# Design review: an antibody Fv against a Pedobacter SH3 domain-containing protein

Target, possibly one domain of the full protein: MVNKKSSSVGKGGFANDLVEPLSVVRVKEINLHSGPGLSYPVIEKLKLNQKLKRLAKKGKWARVKVSSSGTLGYCKLEGIK

Starting Fv: VH: QVQLVQSGAEVKKPGSSVKVSCKASGGTFNNYFISWVRQAPGQGLEWMGWINVTVGSKNYAQKFQGRVIITADESSNTAYMELNSLKSEDTAVYYCAKNGLLYDGSSIIYDPFVLGIWGQGTMVTVSS VL: DIVLTQTPLSLPVSLGDQASISCRSSQSLLDDFGDNLLHWYLQKPGQSPKLLIYKASNRASGVPDRFSGSGSGTDFTLKISRVEAEDLGVYFCSQPMHAPGLTFGAGTKLELK

This is the structural model for those sequences.
């Protein structure tokens, strides 16, 4: 069942996006973190125009899947489009 | 289904180096993070570092920075951990561990720091 | 740096007992998405560690439902409702969130009386 639902607040919740929007990195370089915060280790550096699948968002953070590697990670929303 | 098979036990002298291999079988390199964790006799678990085998990015625990080199060969599905300038306190079992598969109710997710699959361990003994 | 404190360090039991193991973190493990980044591993005698529980309360594939995890923030508990011989070994909690990086508690040895 496909549904489009926005969830900006809730315990343990992510915005559940059943359509996987394709995004690209829109700045020269951004950090991919292992969790949604600056305190989480950087697991990869992503470059301009690198393709991502956006899986969820909350606050300033997106949960993404790097299209080329399949790596799950978190980056700031402001760095992708 | 994925299994990690490590190289055999080693006996080393202080000041030398050791290189432990970790070969994945029954799976692919896709979404492939390998962490190295050691355990001294009778002690707990100590993380040494990780490598994202797919893209080559890596990170070392600060304690081992400058002594550890973690590498991977995608063509052979093998990761390596080399520890230099060995000391007696480096005597331990060295494990490799792969991120596990998670299921969020609709899709498969790879989480780098949930260590779902472990190798059998490699005993490294450092003695004079 | 973060400290994970496990109690007790040794837990003698009889088969069929309920067992309860605590892990306390010096810093909160609750992330901005509401997940508690605390994982549990079991190392049976002579074996490698094995994932039991991820994100505080989720059983890994193949883990029997007699294992349950609970807790949030800084205080976490692993419970075994009826201990079986295959459950004996050392239980480690682990966190990936805070400096100095991926860390483990000292372990709790579950052993027969």
């Amino acid at each position: 069942m496909v549904n489009k639902k926005s969830s900006s607040v809730g315990k343990g919740g992510f915005a559940n996006d059943l359509v996987e929007p394709l995004s690209v990195v829109r700045v020269k370089e951004i950090n991919l973190h292992s969790g949604p915060g600056l305190s989480y280790p950087v697991i990869e550096k992503l470059k301009l125009n690198q393709k991502l699948k956006r899986l969820a968002k909350k606050g300033k953070w997106a949960r993404v899947k790097v299209s080329s590697s399949g790596t799950l990670g978190y980056c700031k929303l402001e760095g992708i489009k | 289904q994925v299994q990690l098979v490590q190289s055999g036990a080693e006996v080393k002298k202080p000041g030398s180096s050791v290189k432990v291999s970790c070969k994945a079988s029954g799976g692919t390199f896709n979404n492939y993070f390998i962490s190295w964790v050691r355990q001294a006799p009778g002690q707990g678990l100590e993380w040494m570092g990780w490598i994202n085998v797919t893209v080559g990015s890596k990170n070392y625990a600060q304690k081992f920075q400058g002594r550890v080199i973690i590498t991977a060969d995608e063509s052979s599905n093998t990761a390596y951990m080399e520890l230099n300038s060995l000391k007696s306190e480096d005597t331990a079992v060295y494990y490799c561990a792969k991120n596990g598969l998670l299921y969020d109710g609709s899709s498969i997710i790879y989480d780098p720091f949930v260590l779902g699959i472990w190798g059998q361990g490699t005993m490294v003994t450092v003695s004079s | 740096d973060i400290v994970l404190t496990q109690t007790p360090l040794s837990l003698p039991v009889s088969l069929g007992d309920q067992a309860s193991i605590s892990c306390r973190s010096s810093q909160s493990l609750l992330d901005d998405f509401g997940d508690n980044l605390l994982h549990w591993y079991l190392q049976k005698p002579g074996q490698s560690p094995k994932l039991l529980i991820y994100k505080a309360s989720n059983r890994a594939s193949g883990v029997p439902d007699r294992f349950s995890g609970s807790g949030s923030g800084t205080d976490f508990t692993l419970k075994i409702s009826r201990v079986e011989a295959e459950d004996l070994g050392v239980y480690f909690c682990s966190q990936p969130m805070h400096a100095p990086g991926l860390t483990f508690g000292a372990g709790t040895k579950l052993e027969l009386k």

The site spans target strand residues I43, E44, K53, L55–K58, W61–R63, K65, G70–L72 and Y74, and loop residues S34–P36, S39–V42 and S69. Binder residues are marked HC (heavy chain) or LC (light chain) and numbered sequentially along each chain, while unmarked residues are the target's.

All structures and binding effects here are computed, and none has been measured. Each mutant is built on and compared with the incumbent, the best design so far.

## 1. HC S107E + LC L37F

These swaps fall in CDR-H3 and CDR-L1. The starting Fv has no reliable pose, so neither old residue has known contacts. The mutant is predicted to be a better binder and becomes the incumbent.

HC E107 forms a salt bridge with K53, and LC F37 grazes S34 and Y74. An acid plausibly suits this lysine-rich surface, but either swap could be responsible.

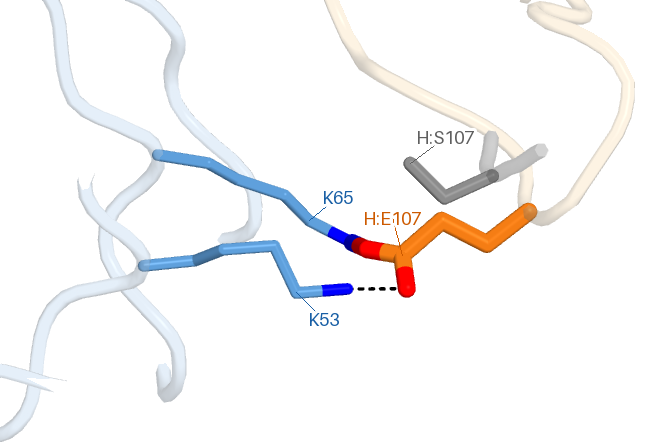
HC S107E beside K53 and K65, with the old side chain gray, the new one orange and target residues blue. Here and below, any dashes link polar atoms that lie close in one sampled model; the text follows the consensus of the predictions, so the two can differ.

## 2. HC E107G

This swap removes the side chain that pairs with K53. Once it is introduced, modelled binding is neither tighter nor weaker, and HC E107 stays.

The glycine makes no steady contact, the pose shifts, and HC Y110 stops packing on G70. The salt bridge seems dispensable at this stage, though the contacts do not show what compensates.

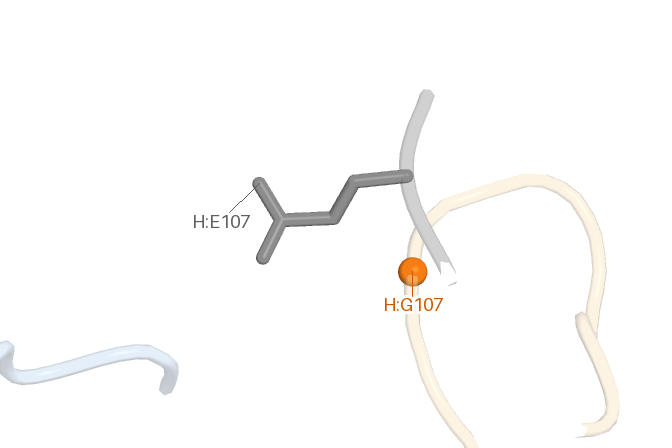
HC E107G, with no target residue close enough to draw.

## 3. HC N31H + LC F33Y

HC N31 in CDR-H1 rests on S69, while LC F33 in CDR-L1 nestles among P36, A56, K57, K58, A62, R63 and Y74. The prediction flags this pair as far looser than the incumbent.

No dependable pose remains. The tyrosine hydroxyl may crowd a snug pocket, but the histidine could also be at fault.

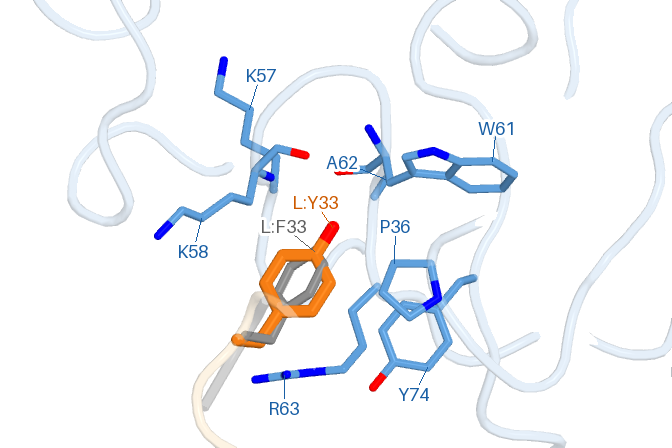
LC F33Y laid onto the incumbent's pose, among P36, K57, K58, W61, R63 and Y74.

## 4. HC D111F + HC P112V

In CDR-H3, HC D111 only brushes L72, and HC P112 brushes I43 and L72. The computed verdict is a much worse binder.

The mutant cannot be placed with confidence. Such light contacts hardly explain this, so a large aromatic replacing an acid, or the loss of proline, may disturb the loop's shape.

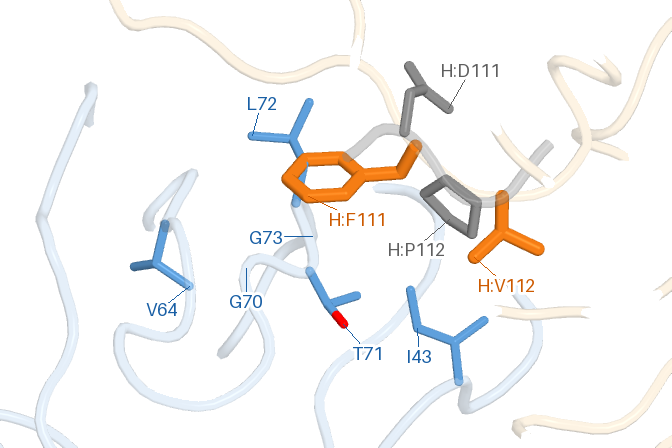
HC D111F + HC P112V laid onto the incumbent's pose, near I43, G70, T71 and L72.

## 5. HC I108A

HC I108 in CDR-H3 makes only glancing contact with K65. With alanine in its place, predicted binding tightens, and the swap is kept.

The pose shifts, and the backbone of HC A108 hydrogen-bonds to K65. Trimming a branched side chain probably lets the main chain approach the lysine.

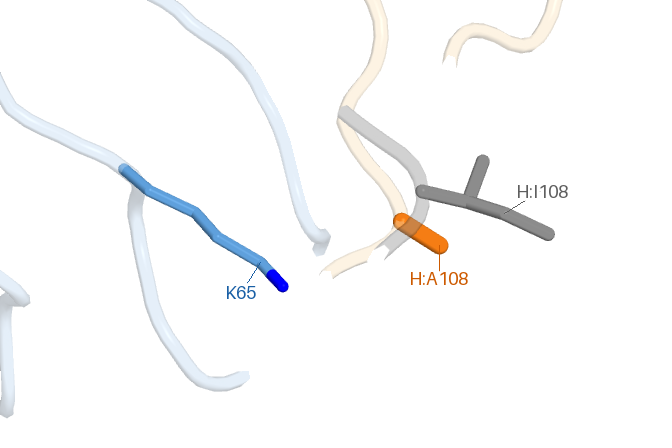
HC I108A next to K65.

## 6. HC N99P + LC L102I

Neither HC N99 in CDR-H3 nor LC L102 in CDR-L3 touches the target steadily. This mutant comes out far tighter in the prediction and takes over as the incumbent.

The new residues make no steady contact either, yet HC D104 now packs on L55 and HC F113 on P41. The effect looks indirect. Proline may brace the base of CDR-H3, although its share cannot be separated from the isoleucine's.

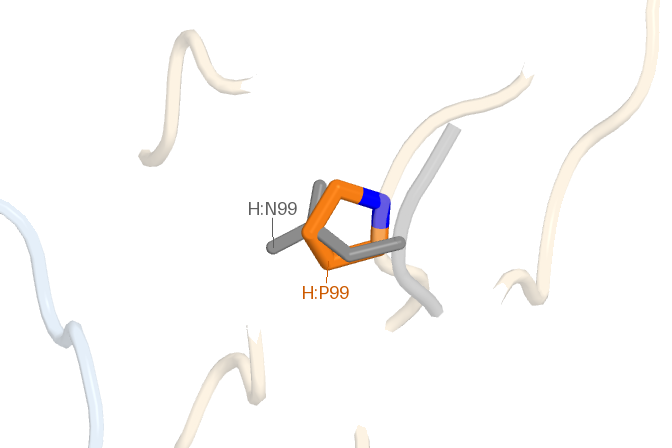
HC N99P, with no target residue near enough to show.

## 7. HC W50H + HC Y110Q

HC W50 in CDR-H2 lies against I43. HC Y110 in CDR-H3 packs on G70 and makes backbone-to-backbone hydrogen bonds with G70 and L72. The pair is computed to be a neutral change and is not kept.

HC H50 only skims I43. HC Q110 retains both backbone bonds and adds one to the S69 backbone, while HC N59 gains one to the V42 backbone. New polar contacts may offset lost packing, and the main-chain pairing does not require tyrosine.

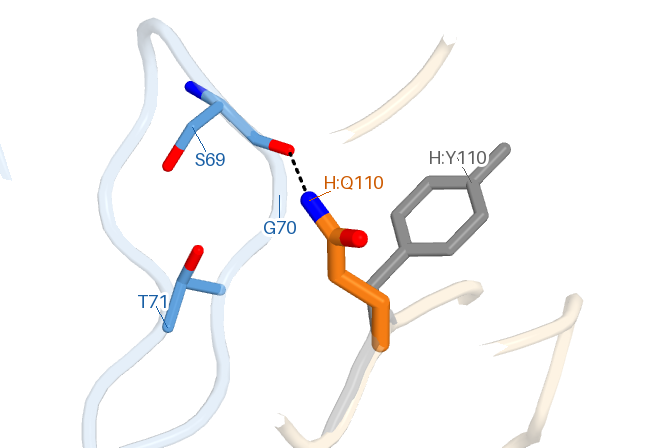
HC Y110Q beside S69, G70 and T71.

## 8. LC D35E

LC D35 in CDR-L1 forms a salt bridge with R63. Lengthening the acid leaves predicted binding about the same, so aspartate stays.

LC E35 loses the bridge and just reaches R63, suggesting that this ion pair contributes little overall.

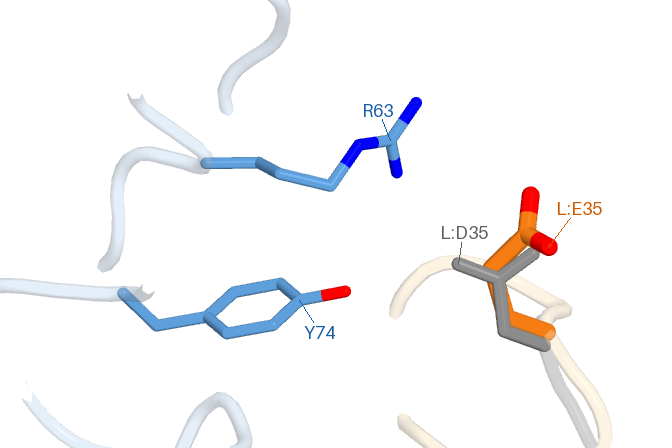
LC D35E near R63 and Y74.

## 9. LC F33M + LC D35Y

LC F33 fills its pocket, which now includes W61, and LC D35 pairs with R63. The modelled affinity of this mutant is indistinguishable from the incumbent's, and neither swap is adopted.

LC M33 keeps most pocket contacts but loses A56 and R63, and LC Y35 packs on R63. The LC D32 backbone gains a hydrogen bond to K58, while LC F37 stops packing on Y74. Flexible, nonpolar methionine seems an adequate filler, at least alongside this tyrosine.

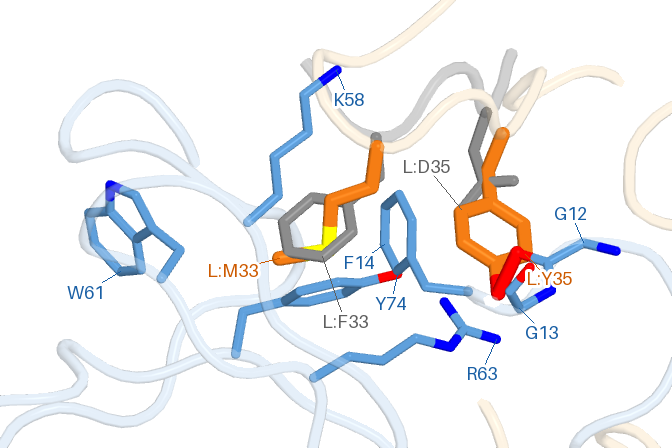
LC F33M + LC D35Y with K58, W61, R63 and Y74 among the target residues shown.

## 10. LC D31H + LC F33L

LC D31 in CDR-L1 packs on P36, beside the pocket holding LC F33. The prediction is a worse binder, so the incumbent stands.

LC H31 keeps P36 and hydrogen-bonds to Y74, and the LC D32 backbone again bonds to K58. However, LC L33 misses W61, A62 and R63, and HC F113 loses its packing on P41. Leucine may underfill the pocket, though removing an acid near a basic surface could also cost.

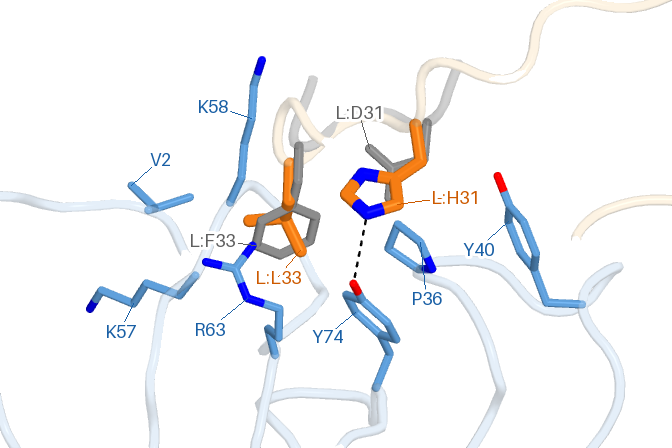
LC D31H + LC F33L near P36, K57, K58, R63 and Y74.

## 11. LC P96I

LC P96 in CDR-L3 lightly touches S34 and P41. Once isoleucine is introduced, the Fv is expected to bind about as well as before, and proline stays.

LC I96 has no steady contact, so this position appears peripheral.

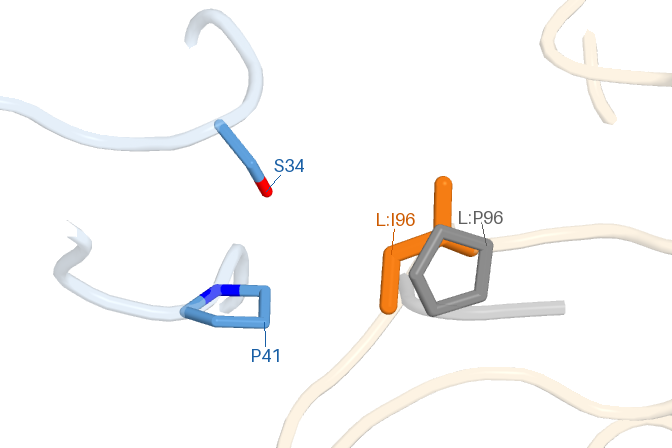
LC P96I near S34 and P41.

## 12. HC P112Y + HC F113E + LC P96A

HC P112 packs on I43 and T71, HC F113 covers S34, P41 and I43, and LC P96 grazes S34 and P41. The trio is flagged as far looser in predicted binding.

HC Y112 packs on S34 and I43, but HC E113 and LC A96 make no steady contact. HC D104 loses L55, while the LC D32 backbone bonds to K58. Replacing an aromatic ring with a charge over a largely nonpolar patch is the likeliest cause, though it is not tested alone.

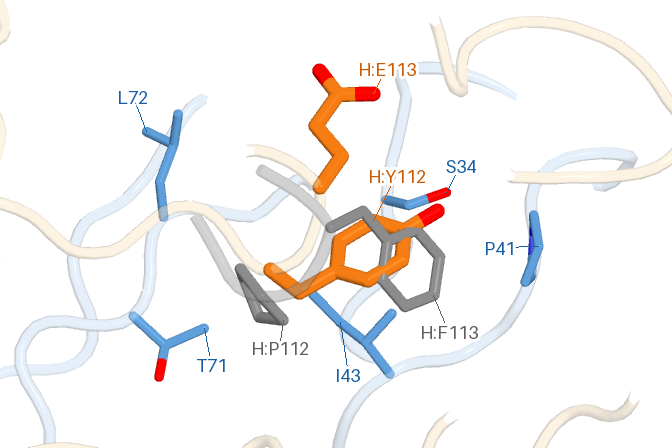
HC P112Y + HC F113E with S34, P41, I43, T71 and L72.

## 13. HC I109D

HC I109 in CDR-H3 packs against K65 and L72. This swap yields a much worse predicted binder.

HC D109 scarcely reaches L72. HC D104 also loses its L55 packing and R63 salt bridge, and HC E107 stops packing on K53. Isoleucine probably anchors the loop against leucine and the lysine's hydrocarbon stem, which a short acid cannot do despite the nearby positive charge.

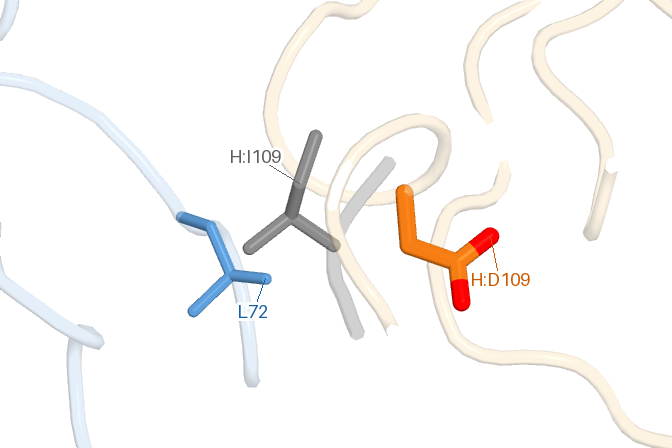
HC I109D next to L72.

## 14. HC Y32N + HC P112V + LC H98R

HC Y32 in CDR-H1 and LC H98 in CDR-L3 have no steady target contact, while HC P112 sits on I43 and T71. With all three swaps in, modelled binding is tighter, and the mutant becomes the incumbent.

HC N32 remains out of contact, HC V112 packs on I43, and LC R98 brushes S39 and P41. These contacts do not explain the gain. Valine is tolerated here, which points toward HC D111F as the problem in mutant 4, although the background differs.

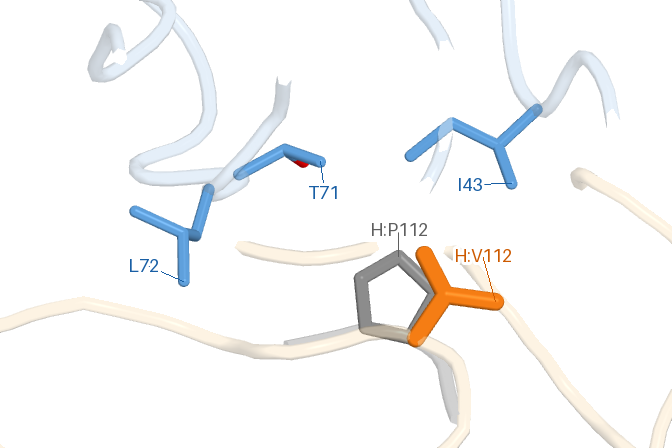
HC P112V beside I43, T71 and L72.

## 15. HC E107H + HC Y110P

HC E107 now packs on K53, L55 and K65 and forms salt bridges with both lysines. HC Y110 pairs with the G70 and L72 backbone. The computation marks this mutant as far looser than the incumbent.

The pose shifts, HC H107 has no steady contact, and HC P110 only grazes L72. HC D104 loses L55 and R63, and HC A108 loses its bond to K65, though LC R98 gains packing and a hydrogen bond at Y40. Proline has no backbone NH to donate, so it probably breaks the pairing that glutamine preserved. Losing the acid may add to the damage, although glycine was tolerated there earlier.

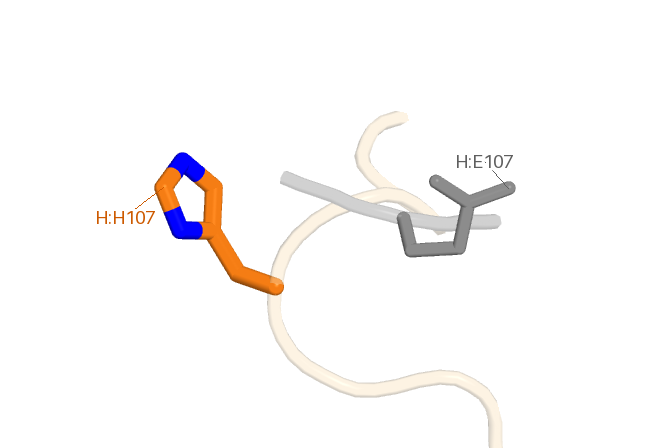
HC E107H, with no target residue within drawing range.

## 16. LC A60F + LC M97H

LC A60 in CDR-L2 makes no steady contact, and LC M97 in CDR-L3 packs on Y40. The predicted change is neutral, and the incumbent stays.

LC F60 stays out of contact. LC H97 packs on and hydrogen-bonds to Y40, and LC R98 gains Y40 packing and a hydrogen bond to S39. HC F33 loses I43 and HC F113 loses P41, so gains and losses may cancel.

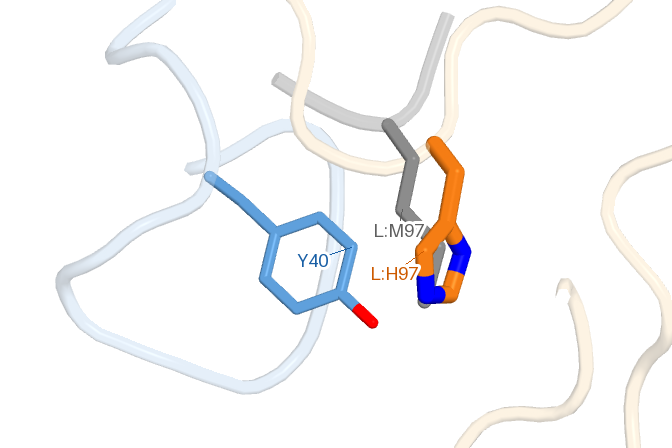
LC M97H beside Y40.

## The best design

Mutant 14 is best overall, with a confidently modelled interface and far better predicted binding than the start. It carries HC Y32N + N99P + S107E + I108A + P112V and LC L37F + H98R + L102I.

Final Fv: VH: QVQLVQSGAEVKKPGSSVKVSCKASGGTFNNNFISWVRQAPGQGLEWMGWINVTVGSKNYAQKFQGRVIITADESSNTAYMELNSLKSEDTAVYYCAKPGLLYDGSEAIYDVFVLGIWGQGTMVTVSS VL: DIVLTQTPLSLPVSLGDQASISCRSSQSLLDDFGDNFLHWYLQKPGQSPKLLIYKASNRASGVPDRFSGSGSGTDFTLKISRVEAEDLGVYFCSQPMRAPGITFGAGTKLELK

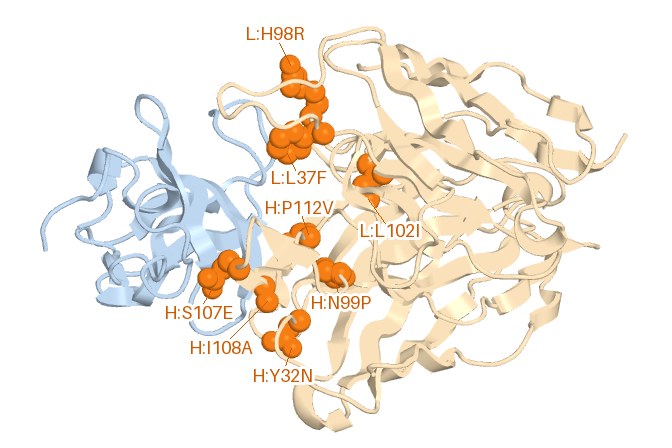
The whole final complex, with the target pale blue, the binder pale orange and side chains that differ from the start as orange spheres.

## What this target wants

The predictions favor an interface carried by CDR-H3 and CDR-L1. In CDR-H3, they favor a small residue at HC 108, a hydrophobe at HC 109 against K65 and L72, and a backbone at HC 110 free to pair with G70 and L72. Nonpolar HC V112 and HC F113 cover the I43 patch, supported by HC F33 and HC W50. HC P99 and LC I102 are worth keeping together, despite making no steady contact.

In CDR-L1, the predictions favor a large nonpolar side chain at LC 33 between P36, W61 and Y74, with LC F37 and CDR-L3's LC M97 against Y40. Acids at HC 104, HC 107 and LC 35 complement K53, R63 and K65, though the last two acids could each be replaced without predicted loss when tried alone.

The clearest swap to avoid is aspartate at HC 109. Proline at HC 110, phenylalanine at HC 111, glutamate at HC 113, and tyrosine or leucine at LC 33 are also suspect, but each is predicted to weaken binding only as part of a combination.